# Substitution analysis of a nanobody designed against ComK

The target is the competence protein ComK from Rummeliibacillus.

Target sequence: MEIIKIHEFYLTPDICMLKPILVDKRNYSLVIELNRQYIVSCTVTRLINYICTSLGTSLDISLEYSNYVFSKVNEHAKSDTIIKLPIILTALLQPYIFFPTASPKKKHNAWILWQNFRGHTIMNKQEMGLYFKKGVYIEEQLSFTTLSRQQYYASILYFRHMDEVINRHRKMDNRSIIERGLFLMT

Starting nanobody, numbered sequentially along the chain: EVQLVESGGGLVKPGGSLRLSCAASGFTLSRYENFWFRQAPGKEREFVSAIPRSGGTHYADSVKGRFTISRDNAKNSLYLQMNSLRAEDTAVYYCVTLDNSDDGIRLYWGQGTLVTVSS

Co-folded model of the target and the binder:
């Protein structure tokens, strides 16, 4: 299996999951894409933050935005609680939404690209089979409660982003703009 | 052709109840993520409730304990049971489906149904 350095990594829309892997007792990142897999010689935390910084943000800033969005929905949630939140990366033509499988601070945490995730099967209380586009299948330590919540959160980030994009275009440009995959007239 | 048609809105007094329905045609609701959103006059659209593709139910804090989302797969319909209604629940309620297929992301919105909570 190919091993690359962090500076050789490129974010693509084909990502399914970034998950921790031990290589010679080192904590590396297994990148699972729709058609290939490879290893990046850095931790998952370093890799997700590298992705964020390459797009002009950071993991912390992206999590702060997510927390802001969800404070509008979950007004009774404690602000000092570590929350498993997805992040949205908006510097690209389409947003990329990554959701975590555990707290971002945990060494076993993985990140899933929401856009390529399709469904699940329950293996037991703590294990899920995860289905992605093009028949990619990954078994993961992940509870149904966590998966359901992460999908809900990812969808809310998507809706919020699309509302902001559409409203901004309408206010700054009088031409009507129909985003790909969004129907405004029904 | 994909269609979502809401019904069940109307005028109700505070403390009352309504049940909204959303009939889907042209696709199977349970294969996608299903939502209720609402929009009060002069306000942004607001999340109300969801059944994600993986299942489970989720609610905005403002409606939790009062509203219940459900889906009847045999009737291909989504429901929102609204109890203990308040004036601030007055809005147009929308049934929404998110299709995250291989061809990209698509949102399907119903036409909306008006709920008015007034003395």
């Amino acid at each position: 299996m190919e091993i690359i350095k962090i500076h050789e990594f490129y974010l693509t829309p084909d990502i399914c999951m970034l998950k921790p892997i031990l290589v010679d007792k080192r904590n590396y990142s297994l990148v699972i894409e729709l058609n290939r897999q490879y290893i990046v010689s850095c931790t998952v935390t370093r890799l997700i933050n590298y992705i964020c910084t390459s797009l002009g943000t950071s993991l912390d800033i992206s999590l702060e935005y997510s927390n802001y969005v969800f404070s509008k929905v979950n007004e009774h949630a404690k602000s000092d609680t570590i929350i498993k939140l997805p992040i949205i990366l908006t510097a690209l033509l389409q947003p990329y939404i990554f959701f975590p499988t555990a707290s971002p601070k945990k060494k076993h945490n993985a990140w899933i690209l929401w856009q390529n995730f399709r469904g699940h099967t329950i293996m037991n209380k703590q294990e899920m089979g995860l289905y992605f586009k093009k028949g990619v299948y990954i078994e993961e330590q992940l509870s149904f409660t966590t998966l359901s919540r992460q999908q809900y959160y990812a969808s809310i980030l998507y809706f919020r982003h699309m509302d902001e994009v559409i409203n901004r275009h309408r206010k700054m440009d009088n031409r009507s703009i129909i985003e790909r995959g969004l129907f405004l007239m029904t | 052709e994909v269609q979502l048609v809401e019904s069940g809105g109307g005028l109700v007094k505070p403390g009352g109840s309504l049940r909204l329905s959303c009939a889907a045609s042209g696709f199977t609701l349970s294969r996608y993520e299903n939502f209720w959103f609402r929009q009060a006059p002069g306000k942004e659209r607001e999340f109300v409730s969801a059944i994600p593709r993986s299942g489970g139910t989720h609610y905005a804090d403002s409606v939790k304990g009062r509203f219940t989302i459900s889906r009847d797969n045999a009737k291909n319909s989504l429901y929102l049971q609204m109890n203990s209604l308040r004036a601030e629940d007055t809005a147009v309620y929308y049934c929404v489906t998110l299709d995250n297929s291989d061809d990209g992301i698509r949102l399907y919105w119903g036409q909306g149904t008006l709920v008015t909570v007034s003395s």

No experiment stands behind the structures or binding outcomes described here; all are computed predictions.

## 1. His58 to Arg and Ile105 to Tyr

The binder's His58, in CDR2, hydrogen-bonds to target Ser148 and rests against Arg149 and Tyr152. Ile105, in CDR3, contacts target Trp114, Gln115 and Tyr158. When both substitutions enter the starting design, predicted binding declines sharply. The variant cannot be placed reliably on ComK, so contacts cannot explain the loss or assign it to either change.

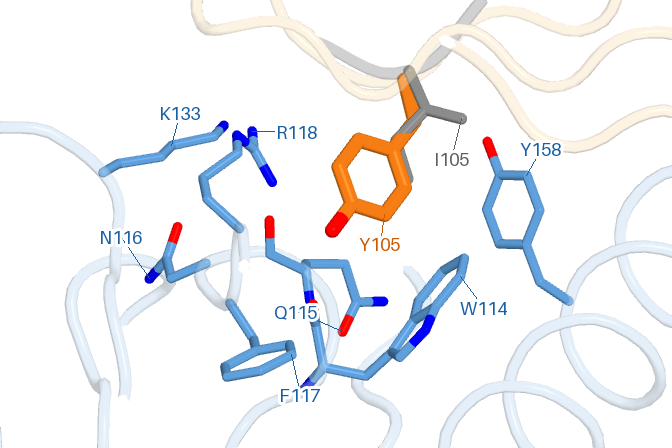
Ile105 to Tyr, with the old side chain gray, the new one orange, and target residues, including Trp114, Gln115 and Tyr158, blue. These views use one predicted model apiece and draw its polar contacts as dashes; only those that persist from model to model count as bonds in the text.

## 2. Pro52 to Leu

Pro52, in CDR2, only grazes target Ser148, Gln151 and Tyr152. The binder with leucine here is a much stronger predicted hit than the starting design and becomes the best design so far.

Leu52 settles against target Ser148, and the nanobody shifts. Its Ser54 moves from target Leu147 to Phe144 and its Asp61 gains a hydrogen bond to target Asn74, while its Glu33 and Gly55 lose hydrogen bonds. The larger nonpolar side chain may fill space that proline leaves open, although the shift could also contribute.

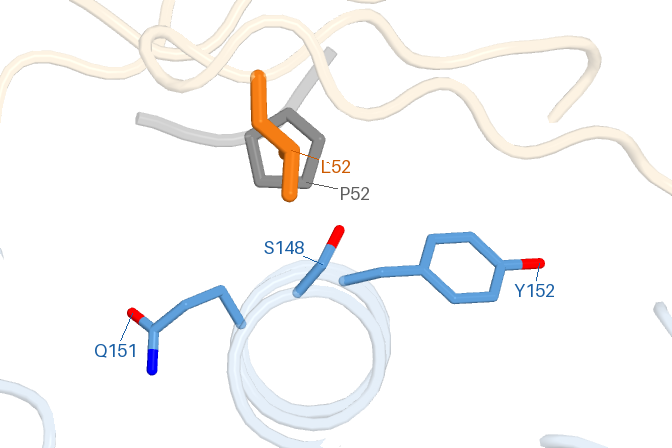
Pro52 to Leu beside target Ser148, Gln151 and Tyr152.

## 3. His58 to Phe

In the shifted binder, His58 hydrogen-bonds to target Ser148 and touches Tyr152. Predicted affinity following the change to phenylalanine turns out higher, and the substitution is kept. Phe58 gives up the hydrogen bond but lies across target Ser148, Arg149 and Tyr152, suggesting that broad contact with a nonpolar ring matters more here.

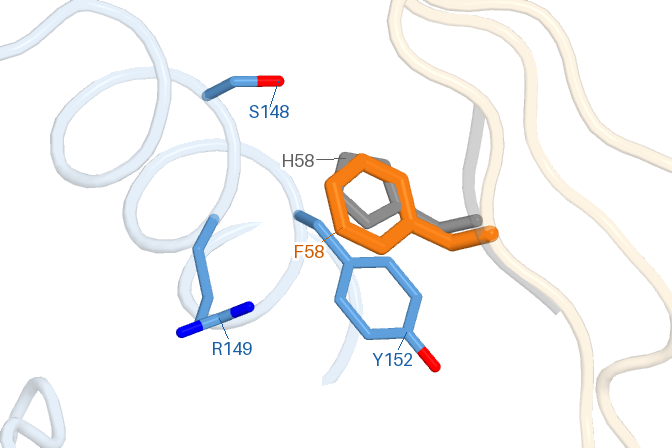
His58 to Phe beside target Ser148, Arg149 and Tyr152.

## 4. Asp102 to Tyr

Asp102, in CDR3, makes only marginal contact with target Arg118 and Lys133. Judged against the best design so far, the tyrosine variant's modelled hold is neither appreciably firmer nor looser, and aspartate stays. Tyr102 hydrogen-bonds to target Lys133 through its own backbone, so the ring itself appears to add little.

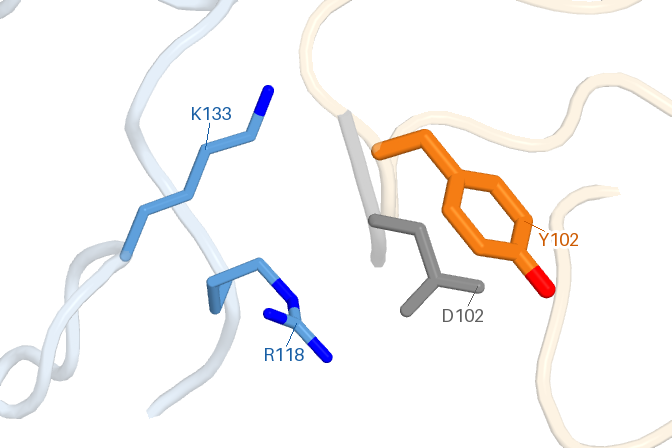
Asp102 to Tyr beside target Arg118 and Lys133.

## 5. Ile105 to Tyr

The binder's Ile105 sits against target Trp114, Gln115 and Tyr158. When tyrosine alone is introduced into the best design so far, predicted binding declines, and isoleucine is retained.

Tyr105 keeps those neighbours and adds hydrogen bonds to target Trp114 and Tyr158. However, binder Leu98 trades target Phe159 for Tyr158, and binder Asn100 loses its bond to the Trp114 backbone. The bulkier residue may cost more in the surrounding loop than it gains locally.

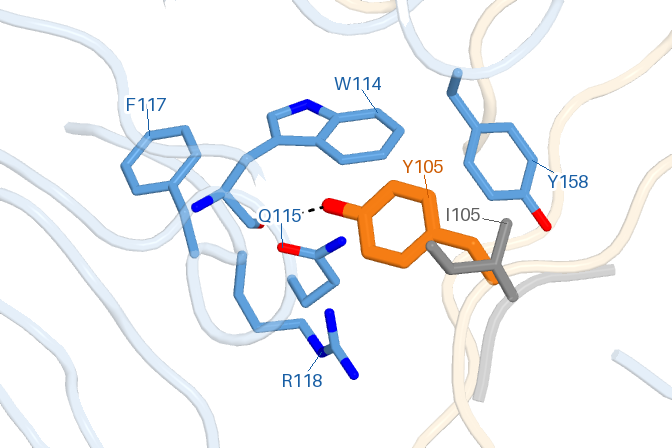
Ile105 to Tyr among target residues including Trp114, Gln115 and Tyr158.

## 6. Phe58 to His and Ile105 to Arg

The binder's Phe58 covers target Ser148, Arg149 and Tyr152, and its Ile105 meets Trp114, Gln115 and Tyr158. With both substitutions, it is a much weaker predicted hit than the best design so far.

His58 regains the bond to target Ser148 but loses Arg149. Arg105 bonds to the target's Trp114 backbone but loses Tyr158, and binder Leu98 and Asn100 change contacts as in variant 5. Undoing the gain of variant 3 probably explains part of the decline, and a charge beside aromatic residues may add to it.

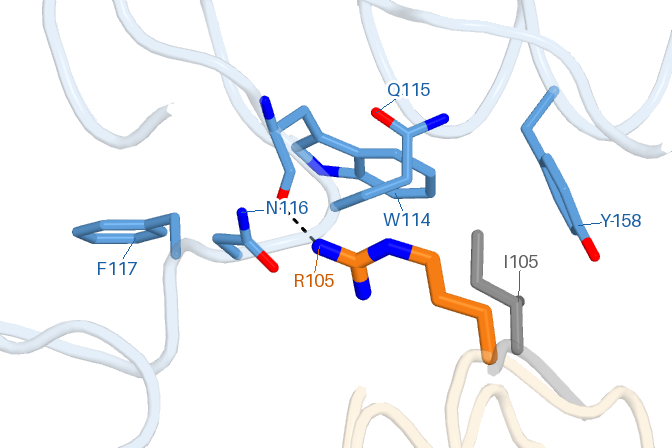
Ile105 to Arg among target residues including Trp114, Gln115 and Tyr158.

## 7. Phe58 to Leu and Leu107 to Ile

Leu107, in CDR3, contacts target Tyr158, Phe159 and Met162, while binder Phe58 covers the patch around target Tyr152. Computed affinity following the two substitutions turns out far lower, and neither is kept. No dependable model of the complex emerges, so the cause remains unresolved, although both changes preserve nonpolar character.

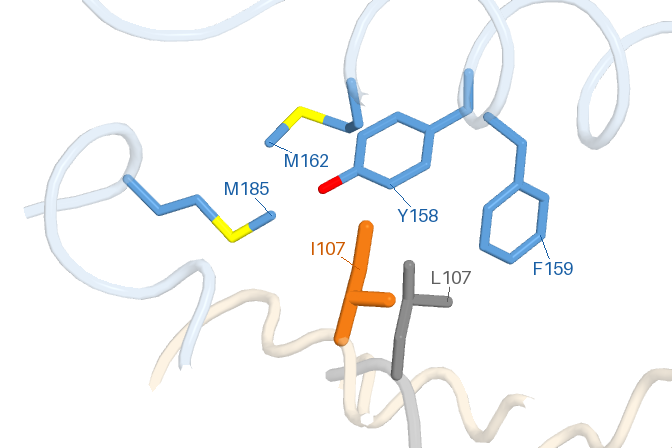
Leu107 to Ile beside target Tyr158, Phe159, Met162 and Met185.

## 8. Ser54 to Asp and Phe58 to Arg

In CDR2, Ser54 touches target Phe144, and Phe58 spans target Ser148, Arg149 and Tyr152. Judged against the best design so far, this variant's predicted hold is much looser.

Both new side chains hydrogen-bond to target Ser148, but binder Leu52 no longer rests on that serine, and Arg58 retains only Tyr152 as a packing partner. Charged groups seem a poor exchange for close nonpolar contact, though their effects cannot be separated.

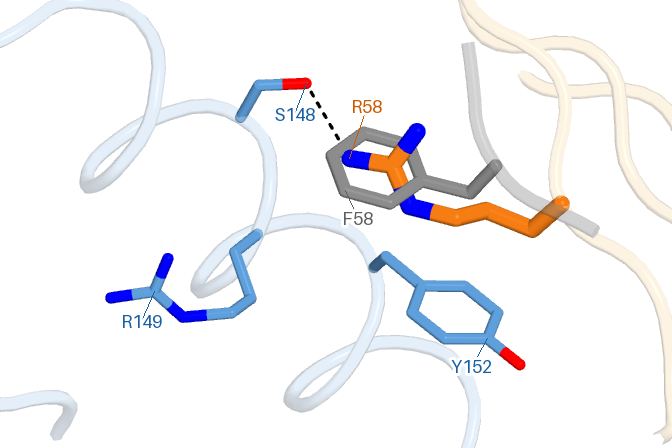
Phe58 to Arg beside target Ser148, Arg149 and Tyr152.

## 9. Phe35 to Leu

Phe35, in CDR1, lies against target Ser155 and Phe159. When leucine replaces it, predicted binding declines steeply, so phenylalanine stays. Leu35 merely brushes target Ile156, and binder Val96 and Leu98 also lose contact with target Phe159. The ring at position 35 may therefore support a whole nonpolar cluster.

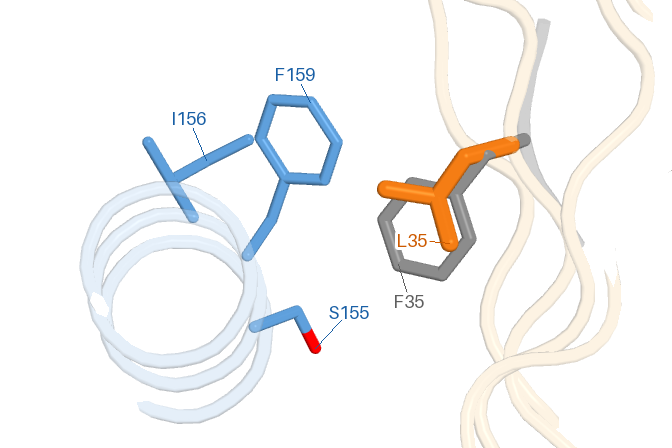
Phe35 to Leu beside target Ser155, Ile156 and Phe159.

## 10. Leu52 to Glu

The binder's Leu52 rests on target Ser148. The variant with glutamate is a far weaker predicted hit than the best design so far. Glu52 keeps the contact and adds a hydrogen bond, but binder Tyr59 and Asp61 lose theirs to target Asn74. Partly burying a carboxylate probably costs more than the new bond returns.

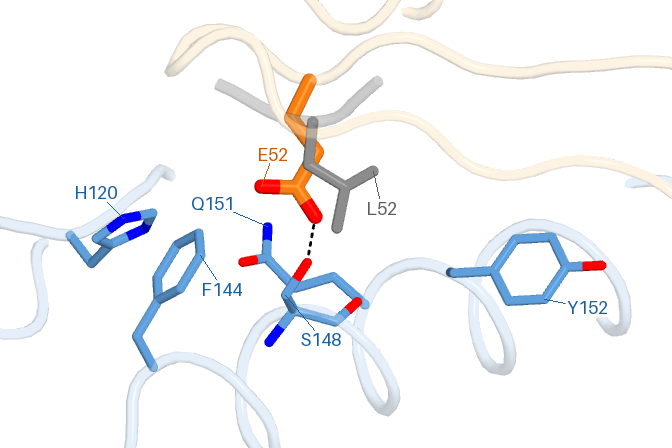
Leu52 to Glu among target residues including Phe144, Ser148 and Tyr152.

## 11. Glu33 to Met and Gly56 to Val

Glu33, in CDR1, has no persistent partner on the target, and Gly56, in CDR2, scarcely reaches target Ser148. Predicted affinity following these substitutions turns out higher, and both are carried forward. Met33 now meets target Ser155, and Val56 meets target Phe144. Each adds a nonpolar side chain at an underused position, and either or both could explain the gain.

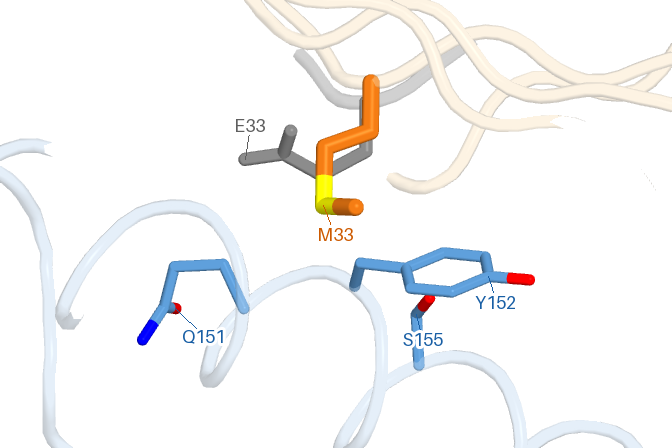
Glu33 to Met beside target Gln151, Tyr152 and Ser155.

## 12. Val56 to Ile and Phe58 to Arg

The binder's Val56 contacts target Phe144, and its Phe58 contacts Ser148, Arg149 and Tyr152. Judged against the best design so far, the variant's modelled hold is looser, and neither change is kept.

Ile56 still reaches target Phe144, whereas Arg58 keeps only Tyr152. Binder Asn100 and Ser101 also lose hydrogen bonds. Arginine is the likelier cause, given its reduced contact and the like charge of target Arg149, but no variant tests it alone.

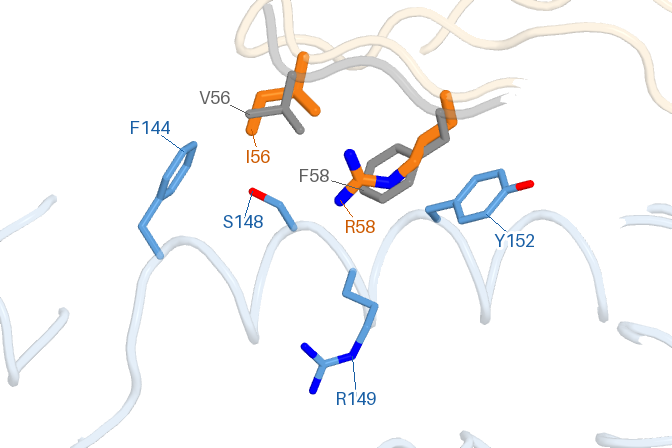
Val56 to Ile and Phe58 to Arg beside target Phe144, Ser148, Arg149 and Tyr152.

## 13. Leu107 to Trp

The binder's Leu107 now lies against target Tyr158 and Phe159. When tryptophan is introduced, predicted binding declines, and leucine remains. Trp107 keeps both partners and adds target Met162, so the contacts do not explain the loss. The large ring may simply fit awkwardly.

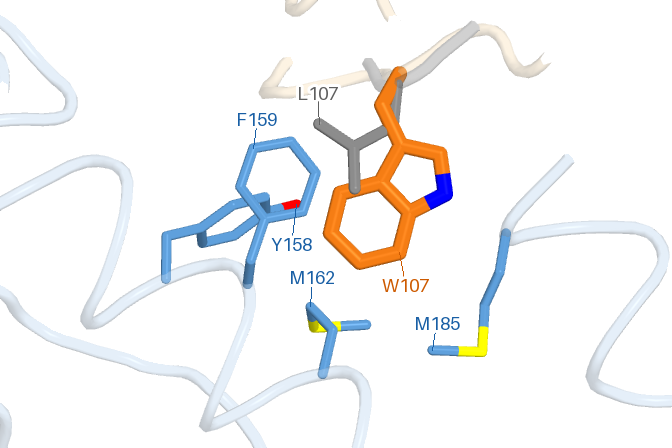
Leu107 to Trp beside target Tyr158, Phe159, Met162 and Met185.

## 14. Leu52 to Pro

This substitution returns binder Leu52, which touches target Ser148, to the starting residue. The binder with proline is a much weaker predicted hit than the best design so far. Pro52 makes no lasting contact, and a new one between binder Met33 and target Gln151 does not compensate. Leucine's packing appears to remain important after the other changes.

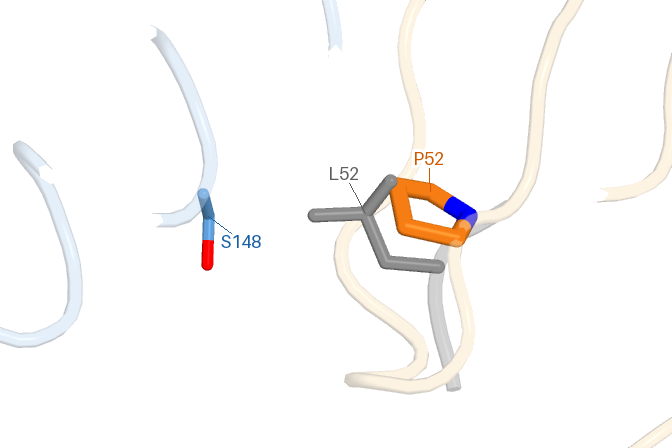
Leu52 to Pro beside target Ser148.

## 15. Phe35 to Ser

The binder's Phe35 still contacts target Ser155 and Phe159. Computed affinity following the change to serine turns out lower, and phenylalanine is retained. Ser35 only skims target Phe159, again suggesting a need for the ring. Leucine's larger penalty may reflect the neighbouring contacts lost with it, although it is tested in a different background.

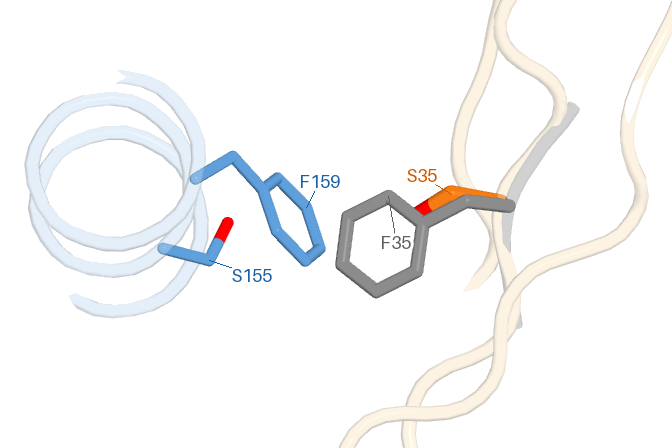
Phe35 to Ser beside target Ser155 and Phe159.

## The final design and what the predictions favor

The best design overall is variant 11, which carries Glu33 to Met, Pro52 to Leu, Gly56 to Val and His58 to Phe. Its interface is modelled with confidence, and its predicted binding is far better than that of the starting design.

Final sequence: EVQLVESGGGLVKPGGSLRLSCAASGFTLSRYMNFWFRQAPGKEREFVSAILRSGVTFYADSVKGRFTISRDNAKNSLYLQMNSLRAEDTAVYYCVTLDNSDDGIRLYWGQGTLVTVSS

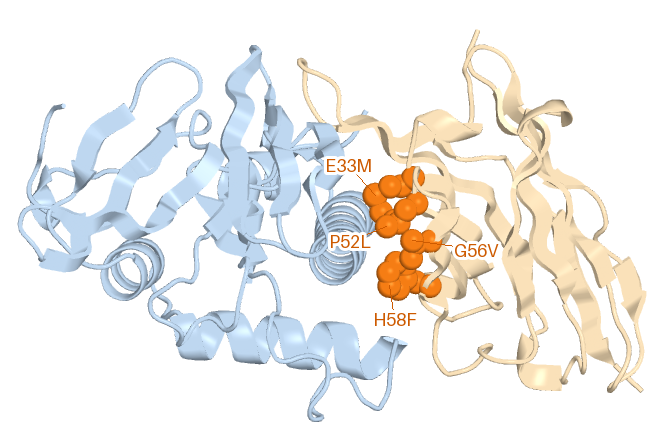
The final complex, with the target pale blue, the binder pale orange and side chains that differ from the start as orange spheres.

The predictions favor nonpolar coverage of ComK's helical surface from Phe144 to Phe159. The clearest preferences in the binder are leucine at 52 against target Ser148, phenylalanine at 58 across Ser148, Arg149 and Tyr152, and phenylalanine at 35 against Ser155 and Phe159. Methionine at 33 and valine at 56 are favored as a pair. Near target Tyr158, binder Ile105 and Leu107 fare better than the larger aromatic residues tried.

Positions that are never varied complete the modelled interface. Binder Phe37, Val96, Leu98 and Trp109 surround target Phe159, and binder Phe47 meets Val73, Tyr152 and Ile156. Binder Tyr59, Asp61, Asn100 and Ser101 supply hydrogen bonds. Binder Asp102 forms a salt bridge with target Arg118 in the final model, although that position tolerates tyrosine in an earlier background.

The predictions disfavor proline or glutamate at 52, removal of the ring at 35, and extra bulk at 105 or 107. Every variant with arginine at 58 also fares worse, though always alongside another substitution. On this surface, an added hydrogen bond appears to be a poor trade when it disturbs the surrounding contacts.